# Editing a minibinder against an SRPBCC family protein

The target is an SRPBCC family protein from Flavobacteriales, or possibly one domain of it.

Target sequence: MEIKSPIAQVGCTSEVLFDFVSNLENLESLLPSDQVQSFQLDGDVCQFKVAGGFDVVIKKTSEERPEFIQFSSQQGTPIRFGLTVKMESLDNGSNVQVVCDADLNPFMKMMAEKPLQKIFDGMVEKIVGRFPLG

Its site is largely hydrophobic, combining helical residues from Phe107 to Ile119, the strand residues Val50 and Phe54, and loop residues such as Pro78 and Ile79. Lys114 and Lys118 add positive charge.

The binder has 70 residues and three helices, and starts as: SPSEEELRRMRKLAYAAKFFTGLWLGLAEDEEEFRRVEEEIREFRKLMAPYMQEAELEAMREARARAEAQ

Computed backbone of the complex, before any changes:
Amino acid sequence: MEIKSPIAQVGCTSEVLFDFVSNLENLESLLPSDQVQSFQLDGDVCQFKVAGGFDVVIKKTSEERPEFIQFSSQQGTPIRFGLTVKMESLDNGSNVQVVCDADLNPFMKMMAEKPLQKIFDGMVEKIVGRFPLG
Amino acid sequence: SPSEEELRRMRKLAYAAKFFTGLWLGLAEDEEEFRRVEEEIREFRKLMAPYMQEAELEAMREARARAEAQ
């Protein structure tokens, strides 16, 4: 199952955007703050708890500055998924999109699509808020 | 009867369903959205009930048969 955020324009270069997103300390600020607890970092791995007492563990697995960063879920996470943050240089600013690929059967897709879409749309909204146009 | 691998898949399915329903409820921004999400989850559980019940019954029958054969 693939979930894509809208493509949004931000008011910084793709290099600035990449450096912001590539720093996992900043990842916490892109998550719904009232739903995320106990955010911890260890190198390229971050771990946090979400509502219902579930653990989420993700690792930055590859990157190509300033075009993309990839993350993968690690053992201890309820589902297997990958995230790609894609960035594209523009004459004025840059574009960003978050793409999630989750390993879900058709039955789980019905429950997962809306909450996952809301999370990734929110991540892009927070990035736009951090680097506003104009 | 479901195999041990099928039982493991069903348990992972149930675990993932609990994760997403909890996440969906937690993301609700107001009471109206919360109630709407609750209703959708309830309808989803009704849709899934025949499949989950059949799988659980098969798993229990297989486990009982294994215990009696041992």

All structures and outcomes here are computed, with binding judged from modelled complexes rather than measured. Each trial edits the current lead, the best design so far, and is compared with it.

## Trial 1: lysine in place of Leu23

Problem: What does this first-helix edit do to target engagement?

Solution: Engagement is predicted to weaken. Leu23 rests against the target's Pro115 and Ile119, whereas the lysine variant cannot be placed reliably. A charge probably suits this nonpolar patch poorly.

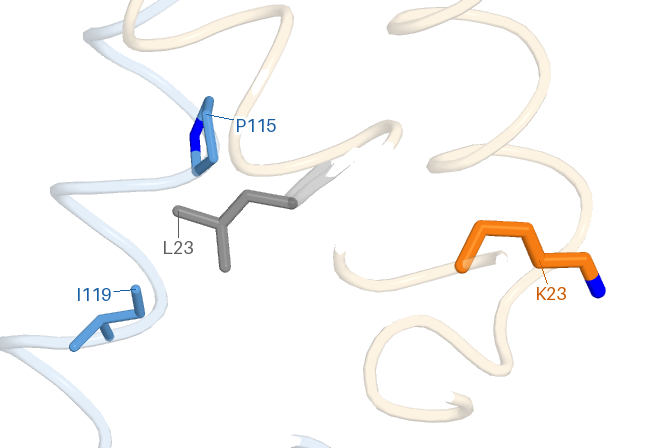
Lysine (orange) in place of Leu23 (gray), overlaid on the earlier pose, with the target's Pro115 and Ile119 (blue). Here and below, any dashes link polar atoms that lie close in one sampled model; the text counts only contacts that most of the models share.

## Trial 2: tyrosine in place of Gly26

Problem: Does this first-helix edit reduce affinity?

Solution: Yes, predicted affinity drops. Gly26 makes a backbone hydrogen bond to the target's Gln35. The variant's position is uncertain, perhaps because a ring lacks room here.

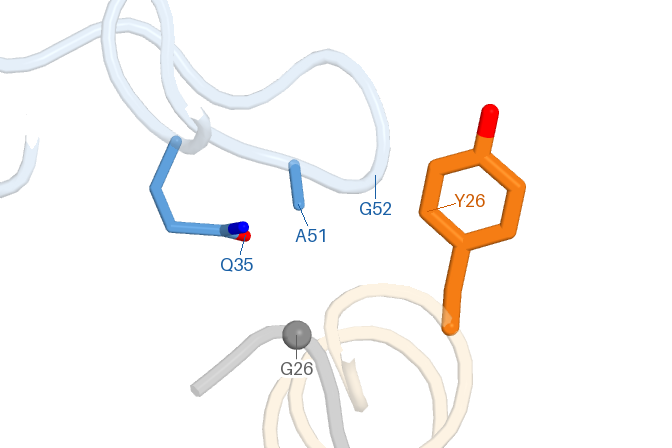
Tyrosine in place of Gly26, overlaid on the earlier pose, with target Gln35, Ala51 and Gly52.

## Trial 3: methionine in place of Phe19

Problem: With this first-helix edit, is binding tightened or loosened?

Solution: Seemingly neither, in the model, so Phe19 stays. Its ring contacts the target's Val50, Phe54 and Pro78. Methionine is also hydrophobic, but its placement is too uncertain to explain the tie.

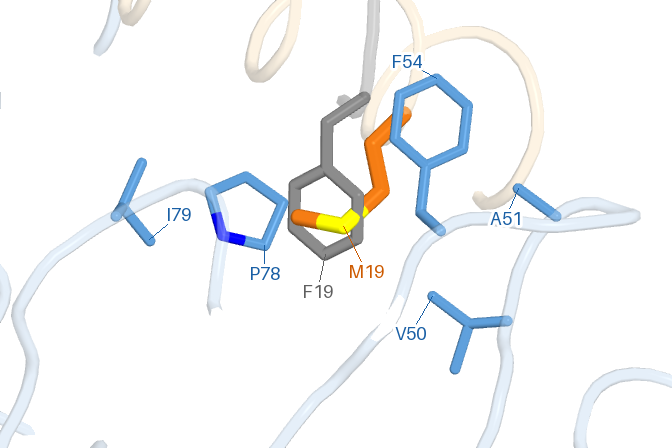
Methionine in place of Phe19, with target Val50, Phe54 and Pro78.

## Trial 4: lysine in place of Phe44

Problem: Does binding rise after this second-helix edit?

Solution: Yes, predicted binding rises, and Lys44 joins the current lead. Phe44 contacts the target's Phe107, Met110 and Met111, of which lysine keeps only Met110. Binder Met48 gains target Met111, while binder Glu29 and Tyr51 stop packing against target Lys118 and Phe107, respectively. These exchanges do not clearly explain the gain.

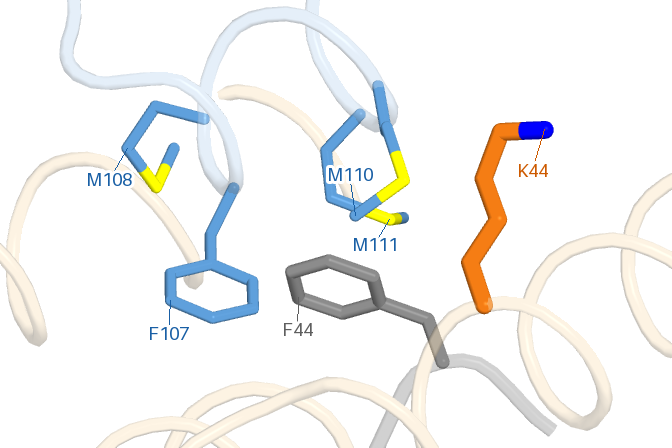
Lysine in place of Phe44, with target Phe107, Met110 and Met111.

## Trial 5: valine in place of Met48

Problem: How does this loop edit affect engagement?

Solution: Weaker engagement is predicted. Met48 lies against the target's Met111, while valine only grazes target Phe107. The shorter side chain probably lacks the reach.

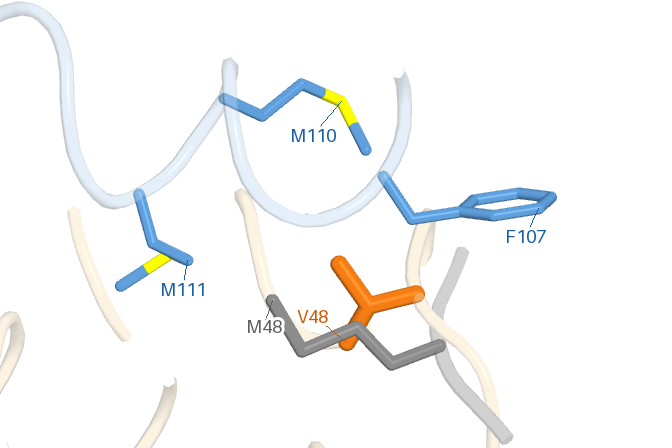
Valine in place of Met48, with target Phe107, Met110 and Met111.

## Trial 6: proline in place of Glu29, isoleucine in place of Met52

Problem: Do these edits reduce affinity?

Solution: Yes, computed affinity falls sharply. Glu29, in a loop, brushes the target's Lys118, and Met52, in the third helix, contacts target Met108. The variant has no dependable docking position. Proline may restrict the loop, but neither edit can be blamed alone.

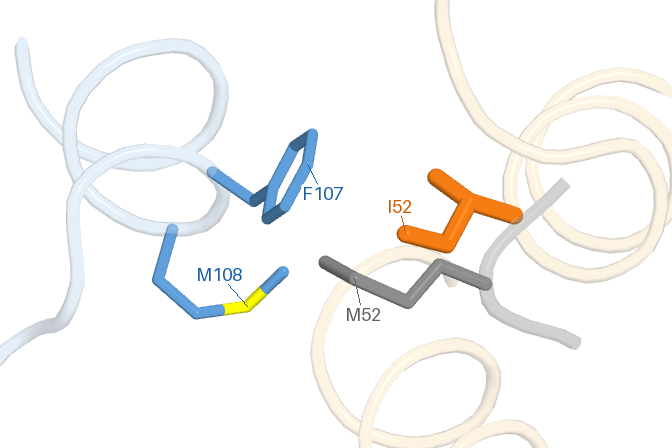
Isoleucine in place of Met52, with target Phe107 and Met108.

## Trial 7: valine in place of Ala16, histidine in place of Gly22

Problem: Do these first-helix edits tighten or loosen binding?

Solution: Modelled binding tightens, and both are carried forward. Valine keeps alanine's contact with the target's Met108 and adds target Ile79. Histidine reaches target Ala51, Gly52 and Phe54, where glycine has no lasting partner. Both plausibly fill spare space, though their contributions cannot be separated.

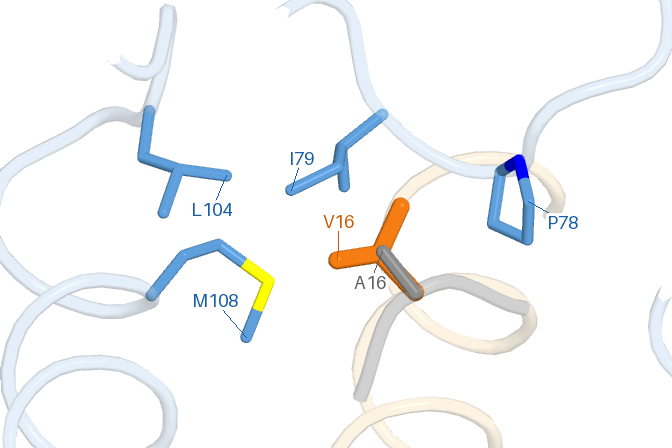
Valine in place of Ala16, with target Ile79 and Met108.

## Trial 8: arginine in place of Tyr15

Problem: Does binding rise with this first-helix edit?

Solution: No, predicted binding stays about flat, and Tyr15 remains. Arginine keeps tyrosine's contact with target Phe54 but loses target Pro78. Binder Leu13 and His22 also lose packing against target Met108 and Phe54, respectively, apparently at little cost.

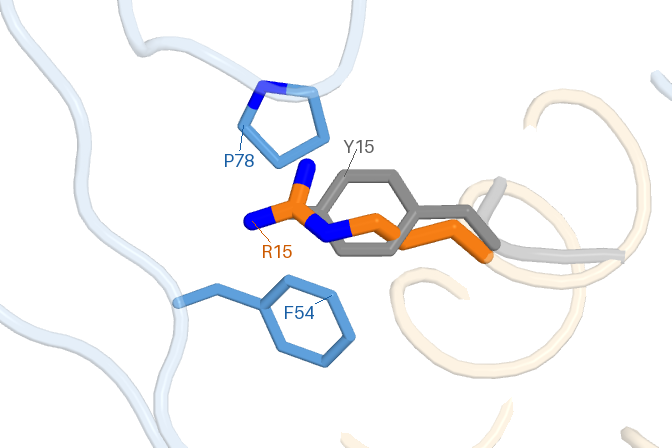
Arginine in place of Tyr15, with target Phe54 and Pro78.

## Trial 9: isoleucine in place of Glu56

Problem: What follows for engagement from this third-helix edit?

Solution: Much stronger engagement is predicted, and Ile56 enters the current lead. Neither residue touches the target steadily, and binder Leu13 loses its packing against target Met108. The contacts do not explain this large gain.

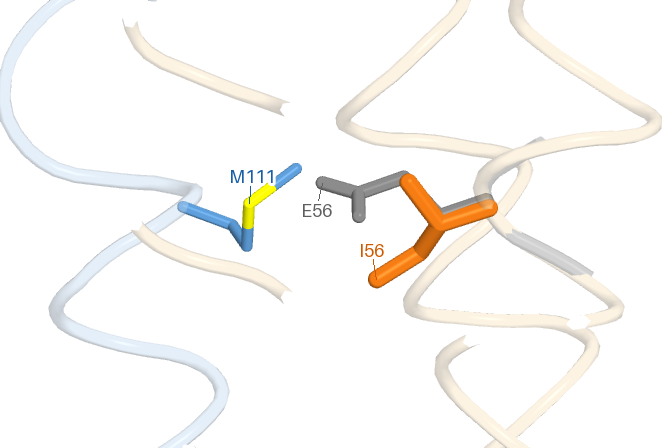
Isoleucine in place of Glu56, with target Met111.

## Trial 10: glutamate in place of Leu13

Problem: Does this first-helix edit lower affinity?

Solution: No, expected affinity is about the same, and Leu13 stays. Leucine only skims the target's Asn105 and Met108, while glutamate hydrogen-bonds to the former and packs against the latter. Binder Met48 and Met52 also gain contacts, but binder Ala17 loses target Met108, so the changes may offset one another.

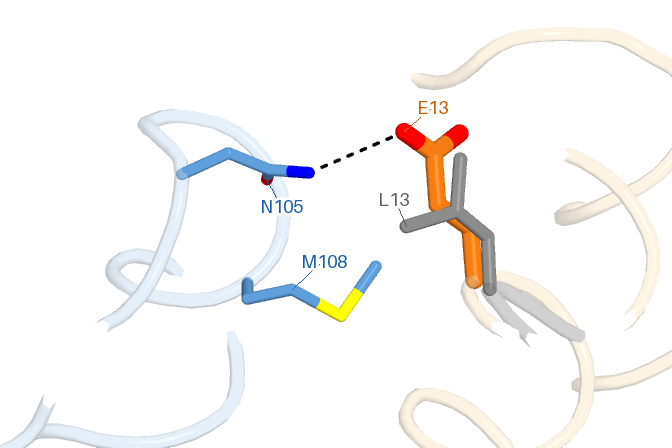
Glutamate in place of Leu13, with target Asn105 and Met108.

## Trial 11: valine in place of Leu47

Problem: Is binding tighter or looser with this second-helix edit?

Solution: Neither, by the prediction, so Leu47 stays. Both residues contact the target's Met110. Valine adds target Phe107, and binder Ile56 reaches target Met111, without evident benefit.

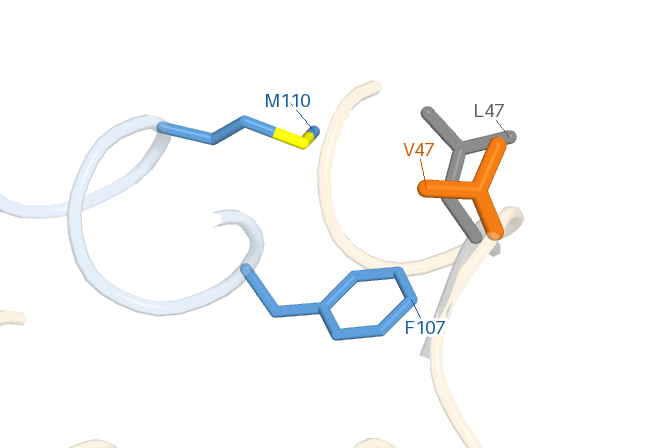
Valine in place of Leu47, with target Phe107 and Met110.

## Trial 12: glutamine in place of Leu23

Problem: Does binding rise after this edit?

Solution: No, modelled binding falls steeply. Glutamine keeps the target's Pro115 and hydrogen-bonds to its Gln35, but loses its Ile119. The binder shifts: its Tyr15 and Phe19 leave target Pro78, which its Lys12 and Leu13 now pack against. Together with the lysine result, this suggests that position 23 needs a nonpolar side chain.

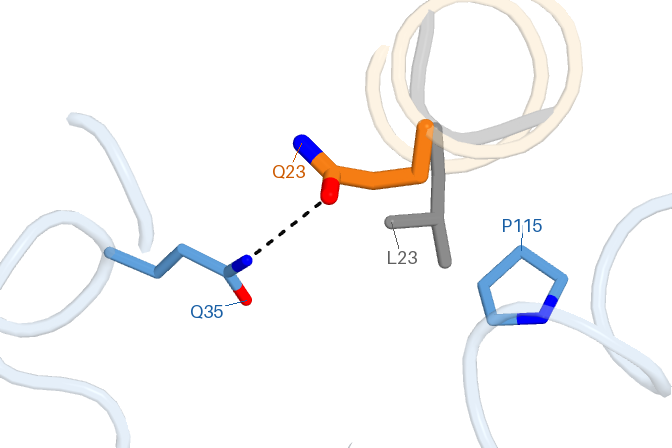
Glutamine in place of Leu23, the old binder overlaid on the new pose, with target Gln35 and Pro115.

## Trial 13: tyrosine in place of Ile41

Problem: How does engagement respond to this second-helix edit?

Solution: It is predicted to weaken. Both residues contact the target's Met111, but binder Ala17 trades target Met108 for Met111, and binder Met48 loses target Phe107. Binder Lys44 swaps packing against target Met110 for a hydrogen bond to its backbone. The bulkier ring may unsettle its neighbours.

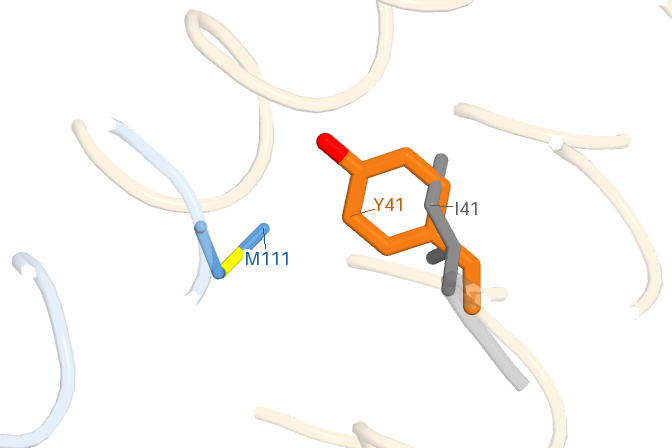
Tyrosine in place of Ile41, with target Met111.

## Trial 14: leucine in place of Phe19, proline in place of Glu40

Problem: Does this pair reduce affinity?

Solution: Yes, predicted affinity drops greatly. Phe19 contacts the target's Val50, Phe54, Pro78 and Ile79, and Glu40 forms a salt bridge with target Lys114. The variant cannot be positioned with confidence. Leucine offers less surface, while proline removes the charge and may distort the second helix; either or both could be responsible.

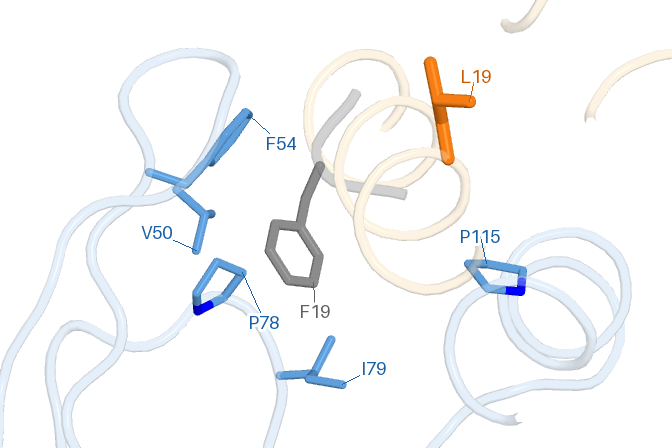
Leucine in place of Phe19, overlaid on the earlier pose, with target Val50, Phe54, Pro78 and Ile79.

## Trial 15: tyrosine in place of Phe19

Problem: Does this edit tighten or loosen binding?

Solution: Binding loosens in the model. Tyrosine keeps most of phenylalanine's partners but exchanges the target's Ile79 for its Val56. Binder Lys12 loses its hydrogen bond to the backbone of target Pro78, although binder Ile56 gains target Met111. Since methionine is tolerated in an earlier design, the polar hydroxyl may be the difficulty.

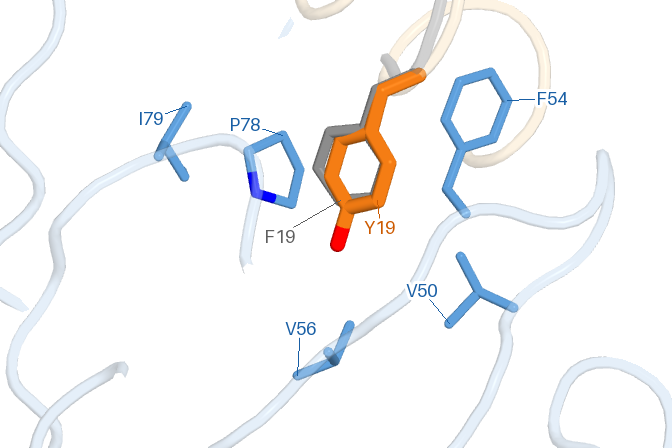
Tyrosine in place of Phe19, with target Val50, Phe54, Val56, Pro78 and Ile79.

## Trial 16: glutamine in place of Leu47

Problem: Does this edit raise binding?

Solution: No, computed binding stays about level, and Leu47 remains. Glutamine contacts the target's Met110, as leucine and valine do, suggesting that this spot accepts varied chemistry.

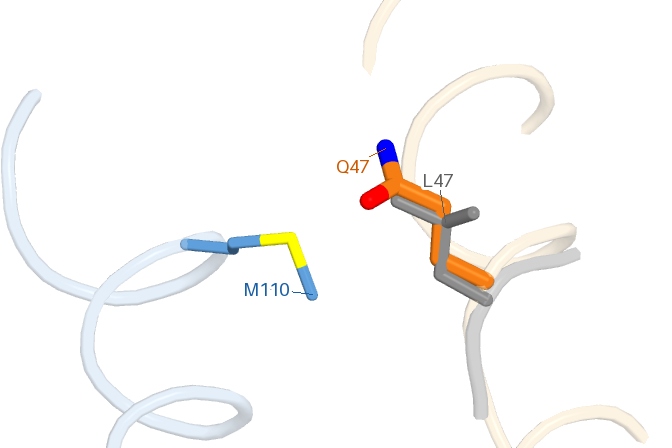
Glutamine in place of Leu47, with target Met110.

## Trial 17: alanine in place of Met52

Problem: What does this third-helix edit mean for engagement?

Solution: Little change is predicted, so Met52 stays. Alanine gives up methionine's contact with the target's Met108, which therefore seems dispensable.

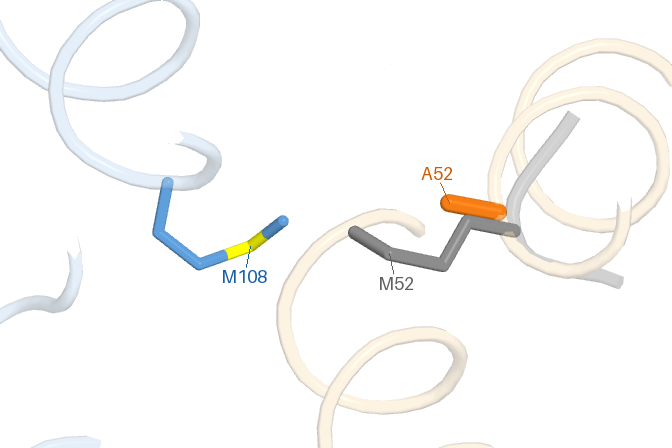
Alanine in place of Met52, with target Met108.

## Trial 18: isoleucine in place of Val16

Problem: Does this first-helix edit reduce affinity?

Solution: No, predicted affinity holds roughly steady, and Val16 stays. Both residues contact the target's Ile79 and Met108. The extra carbon finds no new partner, and binder Lys12 loses its hydrogen bond to target Pro78 at no evident cost.

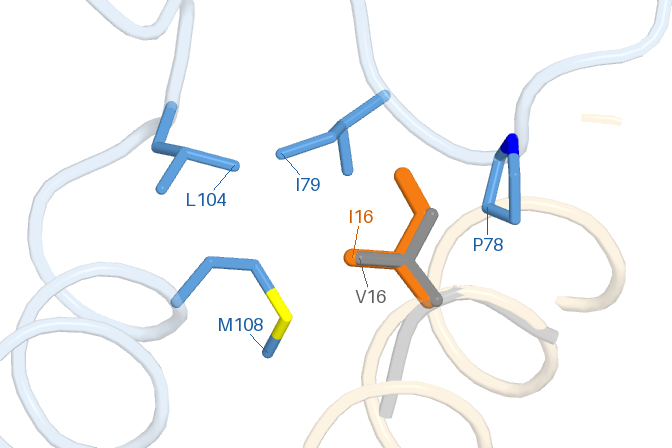
Isoleucine in place of Val16, with target Ile79 and Met108.

## The best design

The best design comes from trial 9 and is predicted to bind far better than the start. It carries valine in place of Ala16, histidine in place of Gly22, lysine in place of Phe44 and isoleucine in place of Glu56.

Final sequence: SPSEEELRRMRKLAYVAKFFTHLWLGLAEDEEEFRRVEEEIREKRKLMAPYMQEAILEAMREARARAEAQ

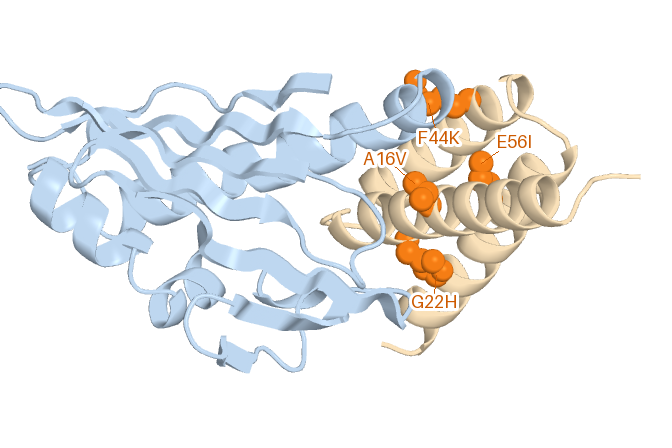
The final complex, with the target pale blue, the binder pale orange and the edited side chains as orange spheres.

## What this target wants

The predictions favor a hydrophobic face on the binder's first helix. Phe19 covers the patch around target Phe54, and Leu23 meets target Pro115 and Ile119. Binder Phe20, Trp24 and Leu27 extend this face, while Glu33 and Glu40 pair with target Lys118 and Lys114, though none of these is tested alone.

Elsewhere on the binder, the models favor valine or isoleucine at 16 together with histidine at 22, lysine at 44, a long methionine at 48 and, for unexplained reasons, isoleucine at 56. Positions 13, 15, 47 and 52 tolerate the single edits tried.

The predictions argue against polar side chains at binder position 23, tyrosine at 19, 26 or 41, and a short valine at 48. Proline at 29 or 40 is also suspect, although each is tried only alongside another edit.